Q: A lone tryptophan marks one end of the binding site on this target, the CdvA-like coiled-coil domain-containing protein from Candidatus Bathyarchaeota archaeon.

The target sequence is: MTGHLWIKDFERLVESIKISNKRIQILTELVKFKRISQTTFEYLRRSYESEARNLEEGRKRLLEMLKTYFDEINQQIKSLEERIVSIETRYAIEEIDEESYKKQIEALQIVLQELIKELESVKESIAVLESSKVETQIIMEGQIISGEGREESKTIE

The starting 80-residue minibinder is: MSYIERIRELINEILEAVLEAVEEEDDEALYYYSDKLEDIIEYLESKADDDGDDLDIEVQIVIDDANRVLAIIEEVQEEQ

The two are predicted to dock like this:
């Protein structure tokens, strides 16, 4: 692996999102089954939702930056392919000799292979971010104790 | 235009100039652009707020792109 500098922070973000979603799931279950008080739930809910919103902002920001980078690489590939066609044409109509042709085309193929490799790598990272949904809102309908206690939590009683 | 966006454009322009230098068989230009990329990387690394791993991710992406183009130039030079 060529070692993208940003890959460590990318992986950390994705993992943080997974942990955040799991923390929200656990908090929801604990209050649902009366393992914690409503007061404790409300206190922690604010903190967890705030963290989740920060993660969603980070996800959106990184996704936008990577999509811009992807577009830039794609434009570079198009420009390079046009240059390759030009060189092939010039050789075919004998405007350049075989020695110049080989030198030029070999160099451009090196660049093309590296651009294609990078494009696919960025595309994979974009797909991961697009699939990394952040839970930013805790919904407790149907199992919430609305302050009056046992009557509203009938499934346990 | 943000500062980091200007550097990204500069890196793209350098790559285009490298491709032109290949077509013109201008080996001296390849060294010039390698030096330019090294200067860009050094400058960006000097903007670290904390430890090296804590650079803003946008800056990390641009440094990585500059290093990629630098590696491309070095590989092209080895084939000549």
């Amino acid at each position: 692996m060529t070692g993208h500098l940003w890959i460590k922070d990318f992986e950390r973000l994705v993992e943080s999102i997974k942990i955040s979603n799991k923390r929200i799931q656990i908090l929801t279950e604990l209050v649902k089954f009366k393992r914690i008080s409503q007061t404790t739930f409300e206190y922690l809910r604010r903190s967890y939702e705030s963290e989740a919103r920060n993660l969603e902002e980070g996800r959106k920001r990184l996704l936008e930056m990577l999509k811009t980078y992807f577009d830039e690489i794609n434009q570079q590939i198009k420009s390079l392919e046009e240059r390759i066609v030009s060189i092939e044409t010039r050789y075919a109509i004998e405007e350049i000799d075989e020695e110049s042709y080989k030198k030029q085309i070999e160099a451009l193929q090196i660049v093309l292979q590296e651009l294609i490799k990078e494009l696919e790598s960025v595309k994979e990272s974009i797909a991961v971010l697009e699939s990394s949904k952040v839970e930013t809102q805790i919904i407790m309908e149907g199992q919430i104790i609305s302050g009056e206690g046992r009557e509203e939590s009938k499934t346990i009683e | 235009m943000s500062y980091i966006e200007r550097i990204r454009e500069l890196i793209n322009e350098i790559l285009e100039a490298v491709l032109e230098a290949v077509e013109e068989e201008d080996d001296e230009a390849l060294y010039y652009y390698s030096d330019k990329l090294e200067d860009i990387i050094e400058y960006l690394e000097s903007k670290a707020d904390d430890d090296g791993d804590d650079l803003d991710i946008e800056v990390q992406i641009v440094i990585d792109d500059a290093n990629r183009v630098l590696a491309i130039i070095e590989e092209v030079q080895e084939e000549q």

How do the two meet?

A: Every structure and binding outcome here is computed from a modelled interface, not measured. Binder helix 3 gathers I57, Q60, I61 and D64 around that tryptophan, target W6, then runs past target Y69 toward A107. Binder helix 1 lies along target E72, Q76, R83 and V111.

Q: Binder D64 touches target H4, L5 and W6, hydrogen bonds to the L5 backbone and sits near the like-charged E118. What does D64V do?

A: It makes a poorer predicted binder. Valine keeps only the W6 contact, and binder R68 loses its hydrogen bond to target Y69. The aspartate's backbone bond probably outweighs any repulsion.

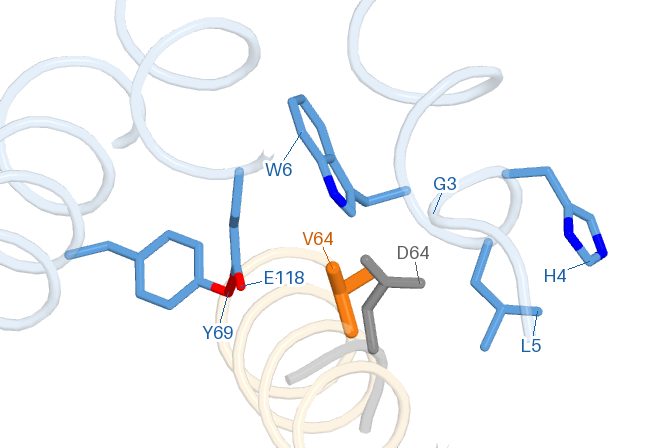
D64V beside target H4, L5 and W6, with the old side chain gray, the new one orange and target residues blue. In every panel, a dashed line is a polar contact in that particular model; the text goes by what most predictions agree on, which may be fewer bonds.

Q: Binder E25, in a loop, hydrogen bonds to target S100. How does E25Y fare?

A: This candidate is a far poorer predicted binder, with no reliable placement on the target. The bulky ring may fit badly at this edge.

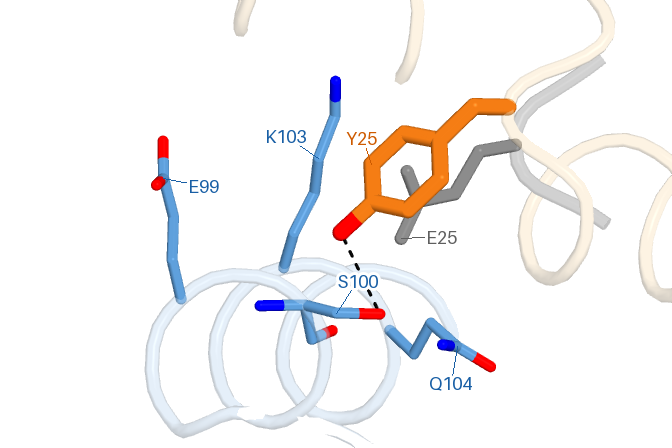
E25Y near target S100, K103 and Q104.

Q: Binder E16 bonds to target S79 and R83, while binder I72 rests on target V111 and E114. What about E16K with I72P?

A: The pair gives a much poorer predicted binder, and no dependable complex emerges. Lysine could repel R83 and proline could disrupt helix 3, but their effects cannot be separated.

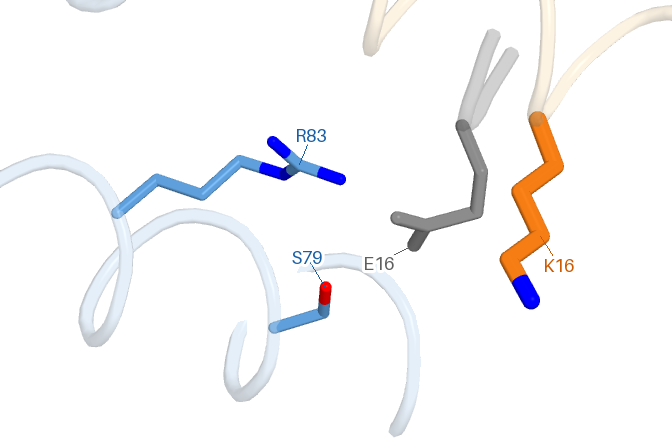
E16K laid onto the earlier design's pose, beside target S79 and R83.

Q: And D53R, at a binder loop position without lasting target contact?

A: Predicted binding is about the same, and the substitution is not kept. Arginine finds no steady partner either, which likely explains the indifference, although hydrogen bonds shift elsewhere.

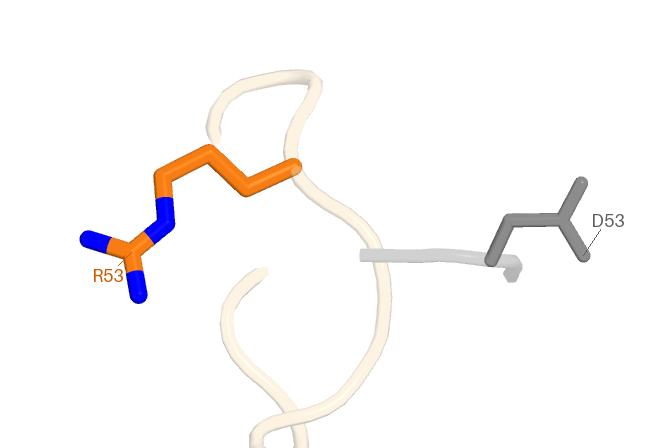
D53R with the old binder laid onto the new pose and no target residue close enough to draw.

Q: Binder I57 nestles against target W6, D9 and L62. What happens with I57Y?

A: The result is a far poorer predicted binder whose position is uncertain. Tyrosine may be too large for this recess.

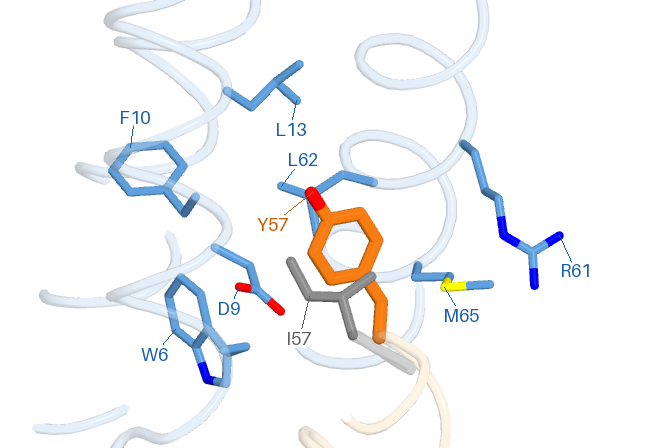
I57Y among target W6, D9, F10 and L62.

Q: Suppose I57K comes with L19V, where binder helix 1 meets target L80, R83 and V111?

A: That is a much poorer predicted binder, lacking a convincing docked arrangement. Burying a charge at 57 or shortening the side chain at 19 could each be responsible.

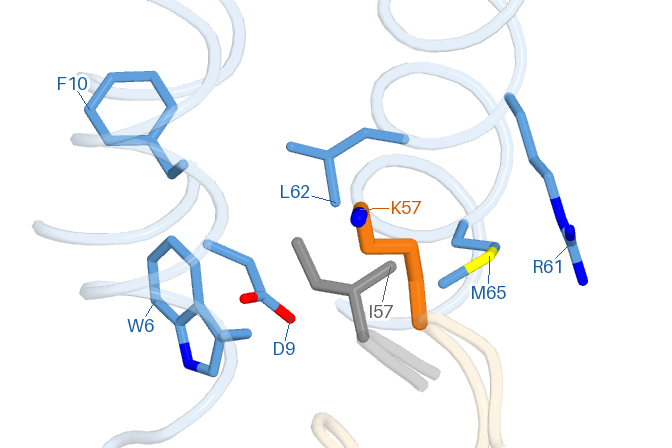
I57K among target W6, D9, F10 and L62.

Q: Binder D64 holds the target L5 backbone, and binder R68 reaches target Y69 and E118. What comes of D64E plus R68S?

A: A far poorer predicted binder, with no trustworthy contacts to inspect. Glutamate may overshoot the backbone, and serine may fall short of arginine's partners.

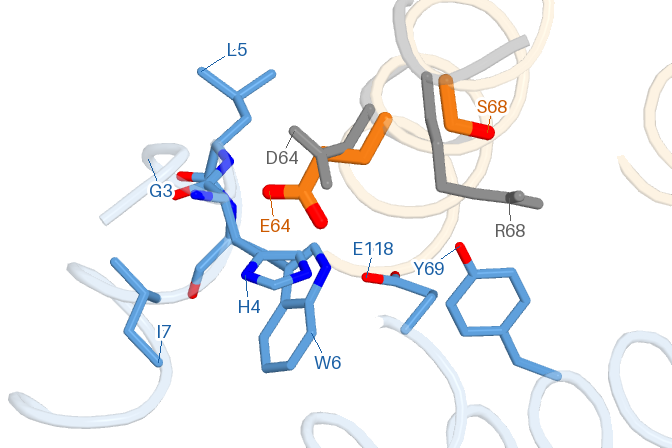
D64E and R68S laid onto the earlier design's pose, near target L5, W6, Y69 and E118.

Q: What does E16N do alone, given the glutamate's hydrogen bond to target S79 and salt bridge to R83?

A: It yields a much poorer predicted binder. Both interactions give way to a backbone hydrogen bond with R83, suggesting that glutamate's charge and reach matter here.

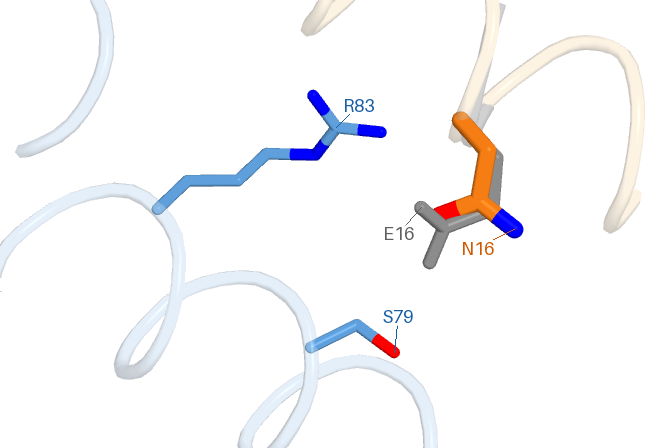
E16N beside target S79 and R83.

Q: Binder E58 pairs with target R61 and touches M65, while binder V76 touches target A107. How about E58A with V76A?

A: Together they make a far poorer predicted binder, and its placement is unresolved. Trimming side chains at both ends of helix 3 plausibly removes too much support.

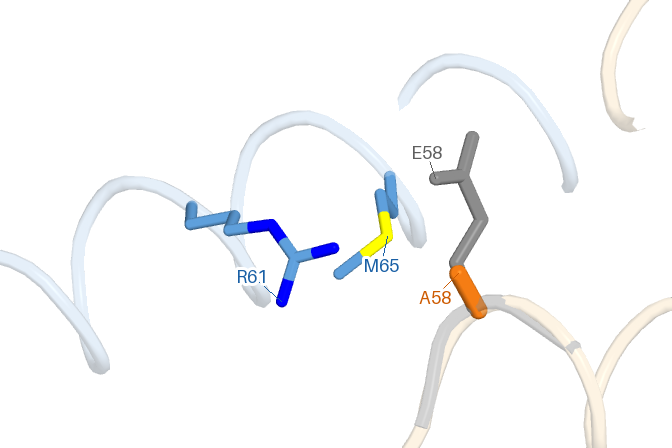
E58A laid onto the earlier design's pose, near target R61 and M65.

Q: Binder N12, on helix 1, hydrogen bonds to target Q76. What follows from N12R?

A: This candidate is a better predicted binder and becomes the best design so far. Arginine lies against target E72 and Q76, with hydrogen bonding to Q76 that now includes a backbone bond. Binder L15 also gains target L115, and binder I57 trades target W6 for F10. The longer side chain seems to seat helix 1 more fully.

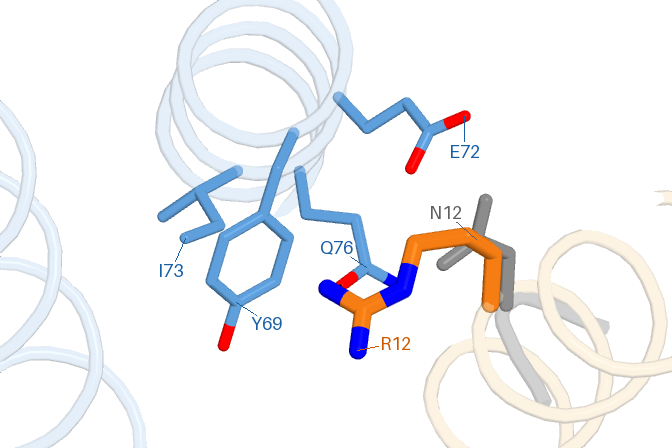
N12R beside target E72, I73 and Q76.

Q: With R12 carried forward, what about R8L, where the binder has a salt bridge to target E72?

A: It is a far poorer predicted binder, without a settled binding mode. Leucine cannot form that charge pair, which may anchor the start of helix 1.

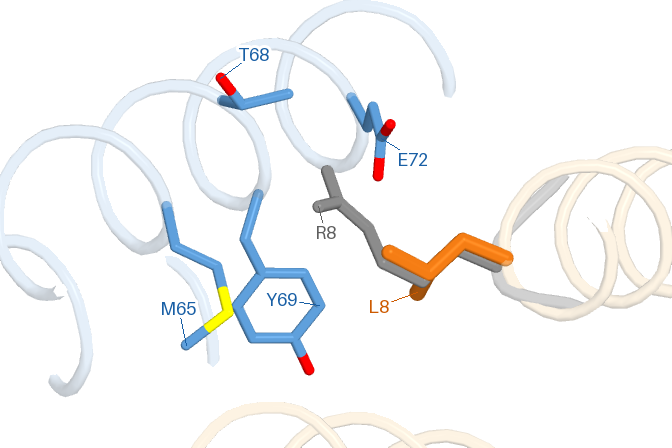
R8L laid onto the earlier design's pose, near target Y69 and E72.

Q: Binder L19 contacts target L80, R83 and V111, and binder E25 now bonds to target S100 and Q104. How do L19F and E25D perform?

A: They produce a much poorer predicted binder. Phenylalanine keeps the same neighbours and aspartate pairs with target K103, but binder R12 loses its hydrogen bonds to target Q76. Perhaps the ring displaces helix 1, though neither substitution is isolated.

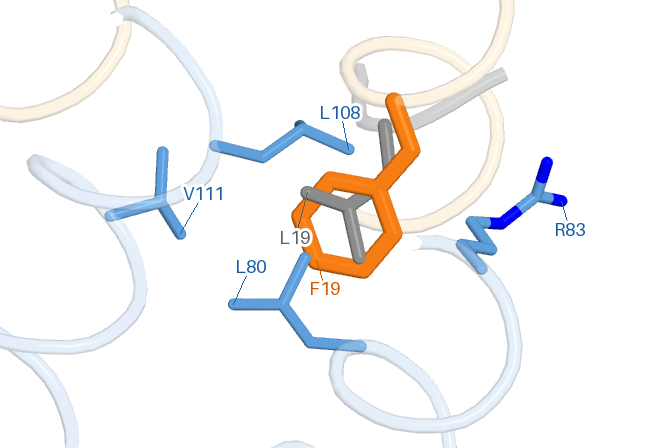
L19F among target L80, R83, L108 and V111.

Q: Binder L15 rests on target Q76 and L115, and binder I57 on target D9, F10 and L62. What of L15V with I57E?

A: The candidate is a far poorer predicted binder and cannot be placed with confidence. Valine may leave a gap, while glutamate would bring negative charge beside D9 in a largely nonpolar recess.

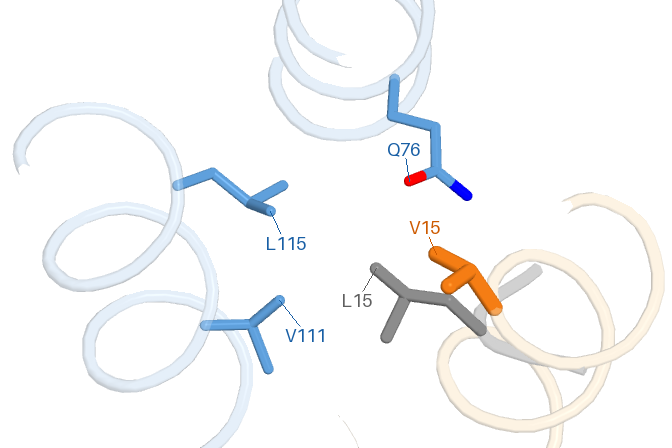
L15V laid onto the earlier design's pose, near target Q76, V111 and L115.

Q: Binder D65 leans on target Y69 and hydrogen bonds to it. What does D65L give?

A: A much poorer predicted binder, with no well-defined complex. This spot midway along helix 3 may need a small polar side chain.

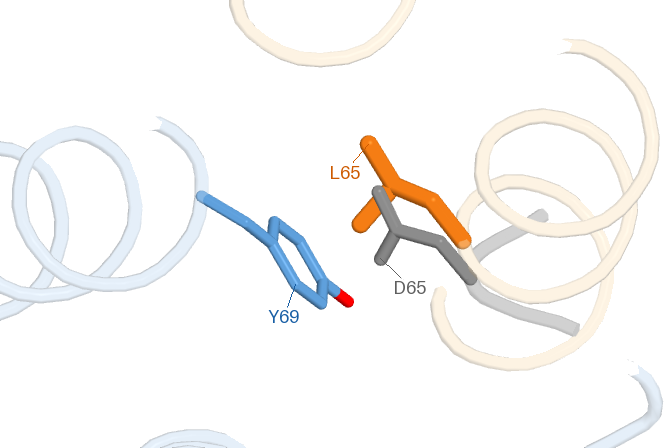
D65L beside target Y69.

Q: Binder Q60 touches target L5 and W6 and hydrogen bonds to D9, whereas binder A71 has no regular partner. What about Q60K with A71K?

A: The pair makes a better predicted binder, so both join R12 in the best design so far. K60 still lies along L5 and W6 and now forms a salt bridge with D9, while K71 makes no steady contact. Elsewhere, binder L19 gains target A107 and L108, and binder E25 loses its hydrogen bonds. The salt bridge is a plausible cause, but neither lysine can be credited alone.

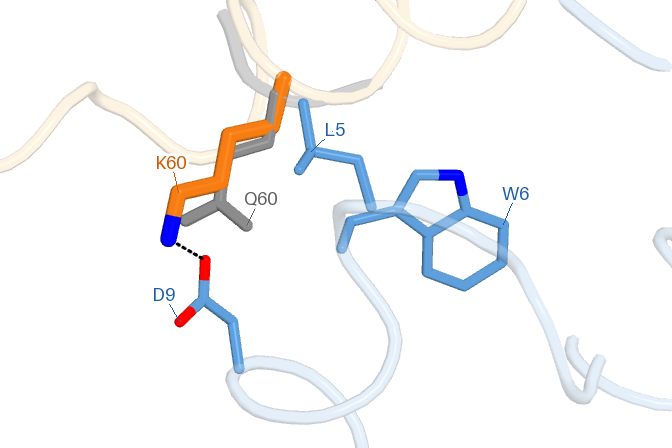
Q60K beside target L5, W6 and D9.

Q: Binder L15 now contacts target Q76, V111 and L115, and binder L19 contacts target R83, A107, L108 and V111. How does L15M with L19I compare?

A: It is a poorer predicted binder. Methionine retains only Q76, and isoleucine touches target L80, R83 and V111 but misses A107 and L108. Leucine's shape apparently suits this hydrophobic patch at one or both positions.

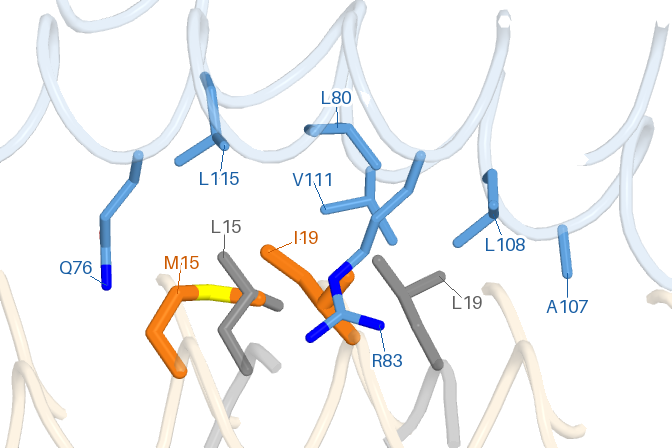
L15M and L19I among target Q76, L80, R83, V111 and L115.

Q: Binder E20 only grazes target R83, and binder D65 now rests on target Y69 without a hydrogen bond. What happens with E20D plus D65L?

A: A far poorer predicted binder results. D20 gains a salt bridge to R83 and L65 stays against Y69, but binder R12 loses its hydrogen bonds to target Q76. The added charge pair seemingly cannot offset losses elsewhere.

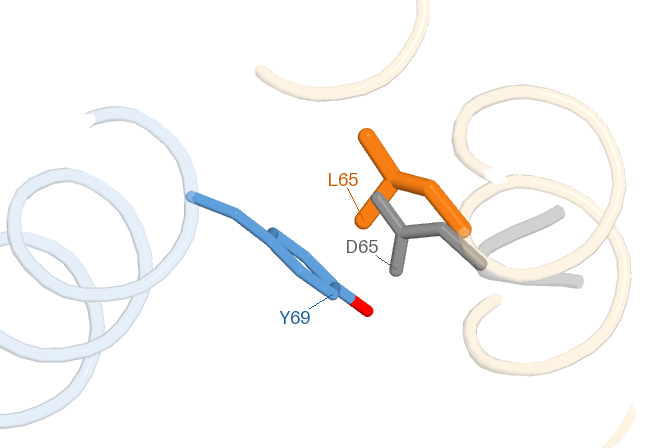
D65L next to target Y69.

Q: Binder E16 and E58 form salt bridges with target R83 and R61, respectively. What do E16Q and E58Q do together?

A: They make a much poorer predicted binder. Q16 hydrogen bonds to R83 and Q58 still touches target M65, but both bridges vanish. Binder R12 also swaps its bonds to target Q76 for a bridge to E72. Glutamine is about glutamate's size, so lost charge is the likely cause.

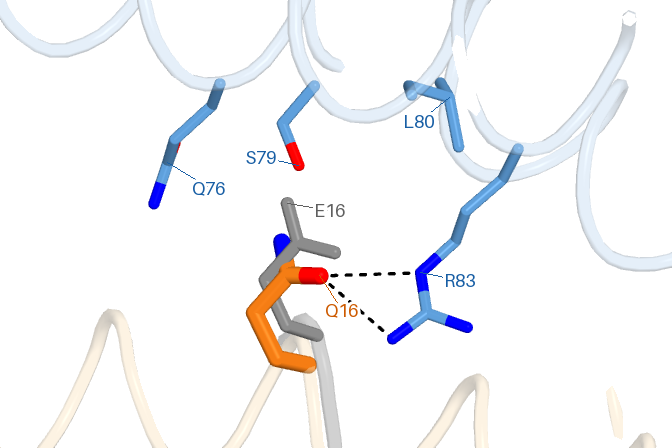
E16Q near target Q76, S79 and R83.

Q: And D65L alone on the best design so far, where the aspartate lies against target Y69?

A: Even without E20D, it is a far poorer predicted binder. Leucine keeps the Y69 contact, while binder R12 again trades its bonds to target Q76 for a bridge to E72. The local contacts do not explain the drop, though the binder may shift as a whole.

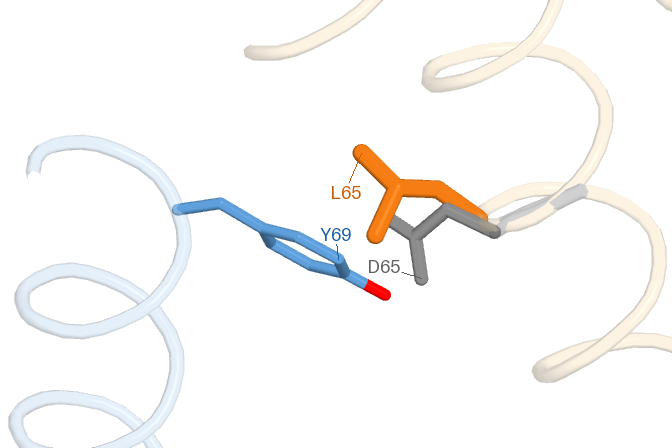
D65L alongside target Y69.

Q: Which design comes out best overall?

A: The one carrying N12R, Q60K and A71K. It is a far better predicted binder than the start, with a confidently modelled interface.

Its sequence is: MSYIERIRELIREILEAVLEAVEEEDDEALYYYSDKLEDIIEYLESKADDDGDDLDIEVKIVIDDANRVLKIIEEVQEEQ

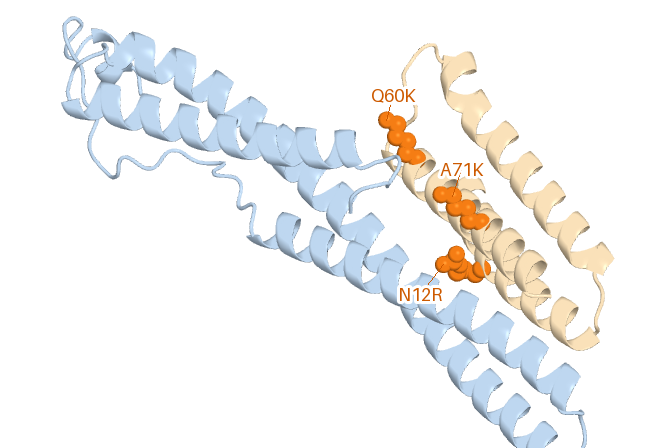
The final complex, with the target pale blue, the binder pale orange and side chains that differ from the start as orange spheres.

Q: What does this target want from a binder?

A: The predictions favor closely fitted hydrophobic side chains bordered by complementary charges. On binder helix 1, that means R8 for target E72, R12 for target Q76, and glutamate at 16 for target S79 and R83. Leucines at 15 and 19 cover the patch around target V111.

On binder helix 3, they favor isoleucine at 57 beside target W6 and L62, aspartate at 64 for the target L5 backbone, and aspartate over leucine at 65. Binder K60 facing target D9, E58 facing target R61 and R68 facing target Y69 and E118 also belong to the favored interface, though their evidence comes only from paired substitutions.

The predictions argue against neutralizing the salt bridges, placing tyrosine at binder 25 or 57, or making binder 8, 64 or 65 hydrophobic. Charge at 57, reshaped leucines and proline within helix 3 look risky too, with less certain individual blame.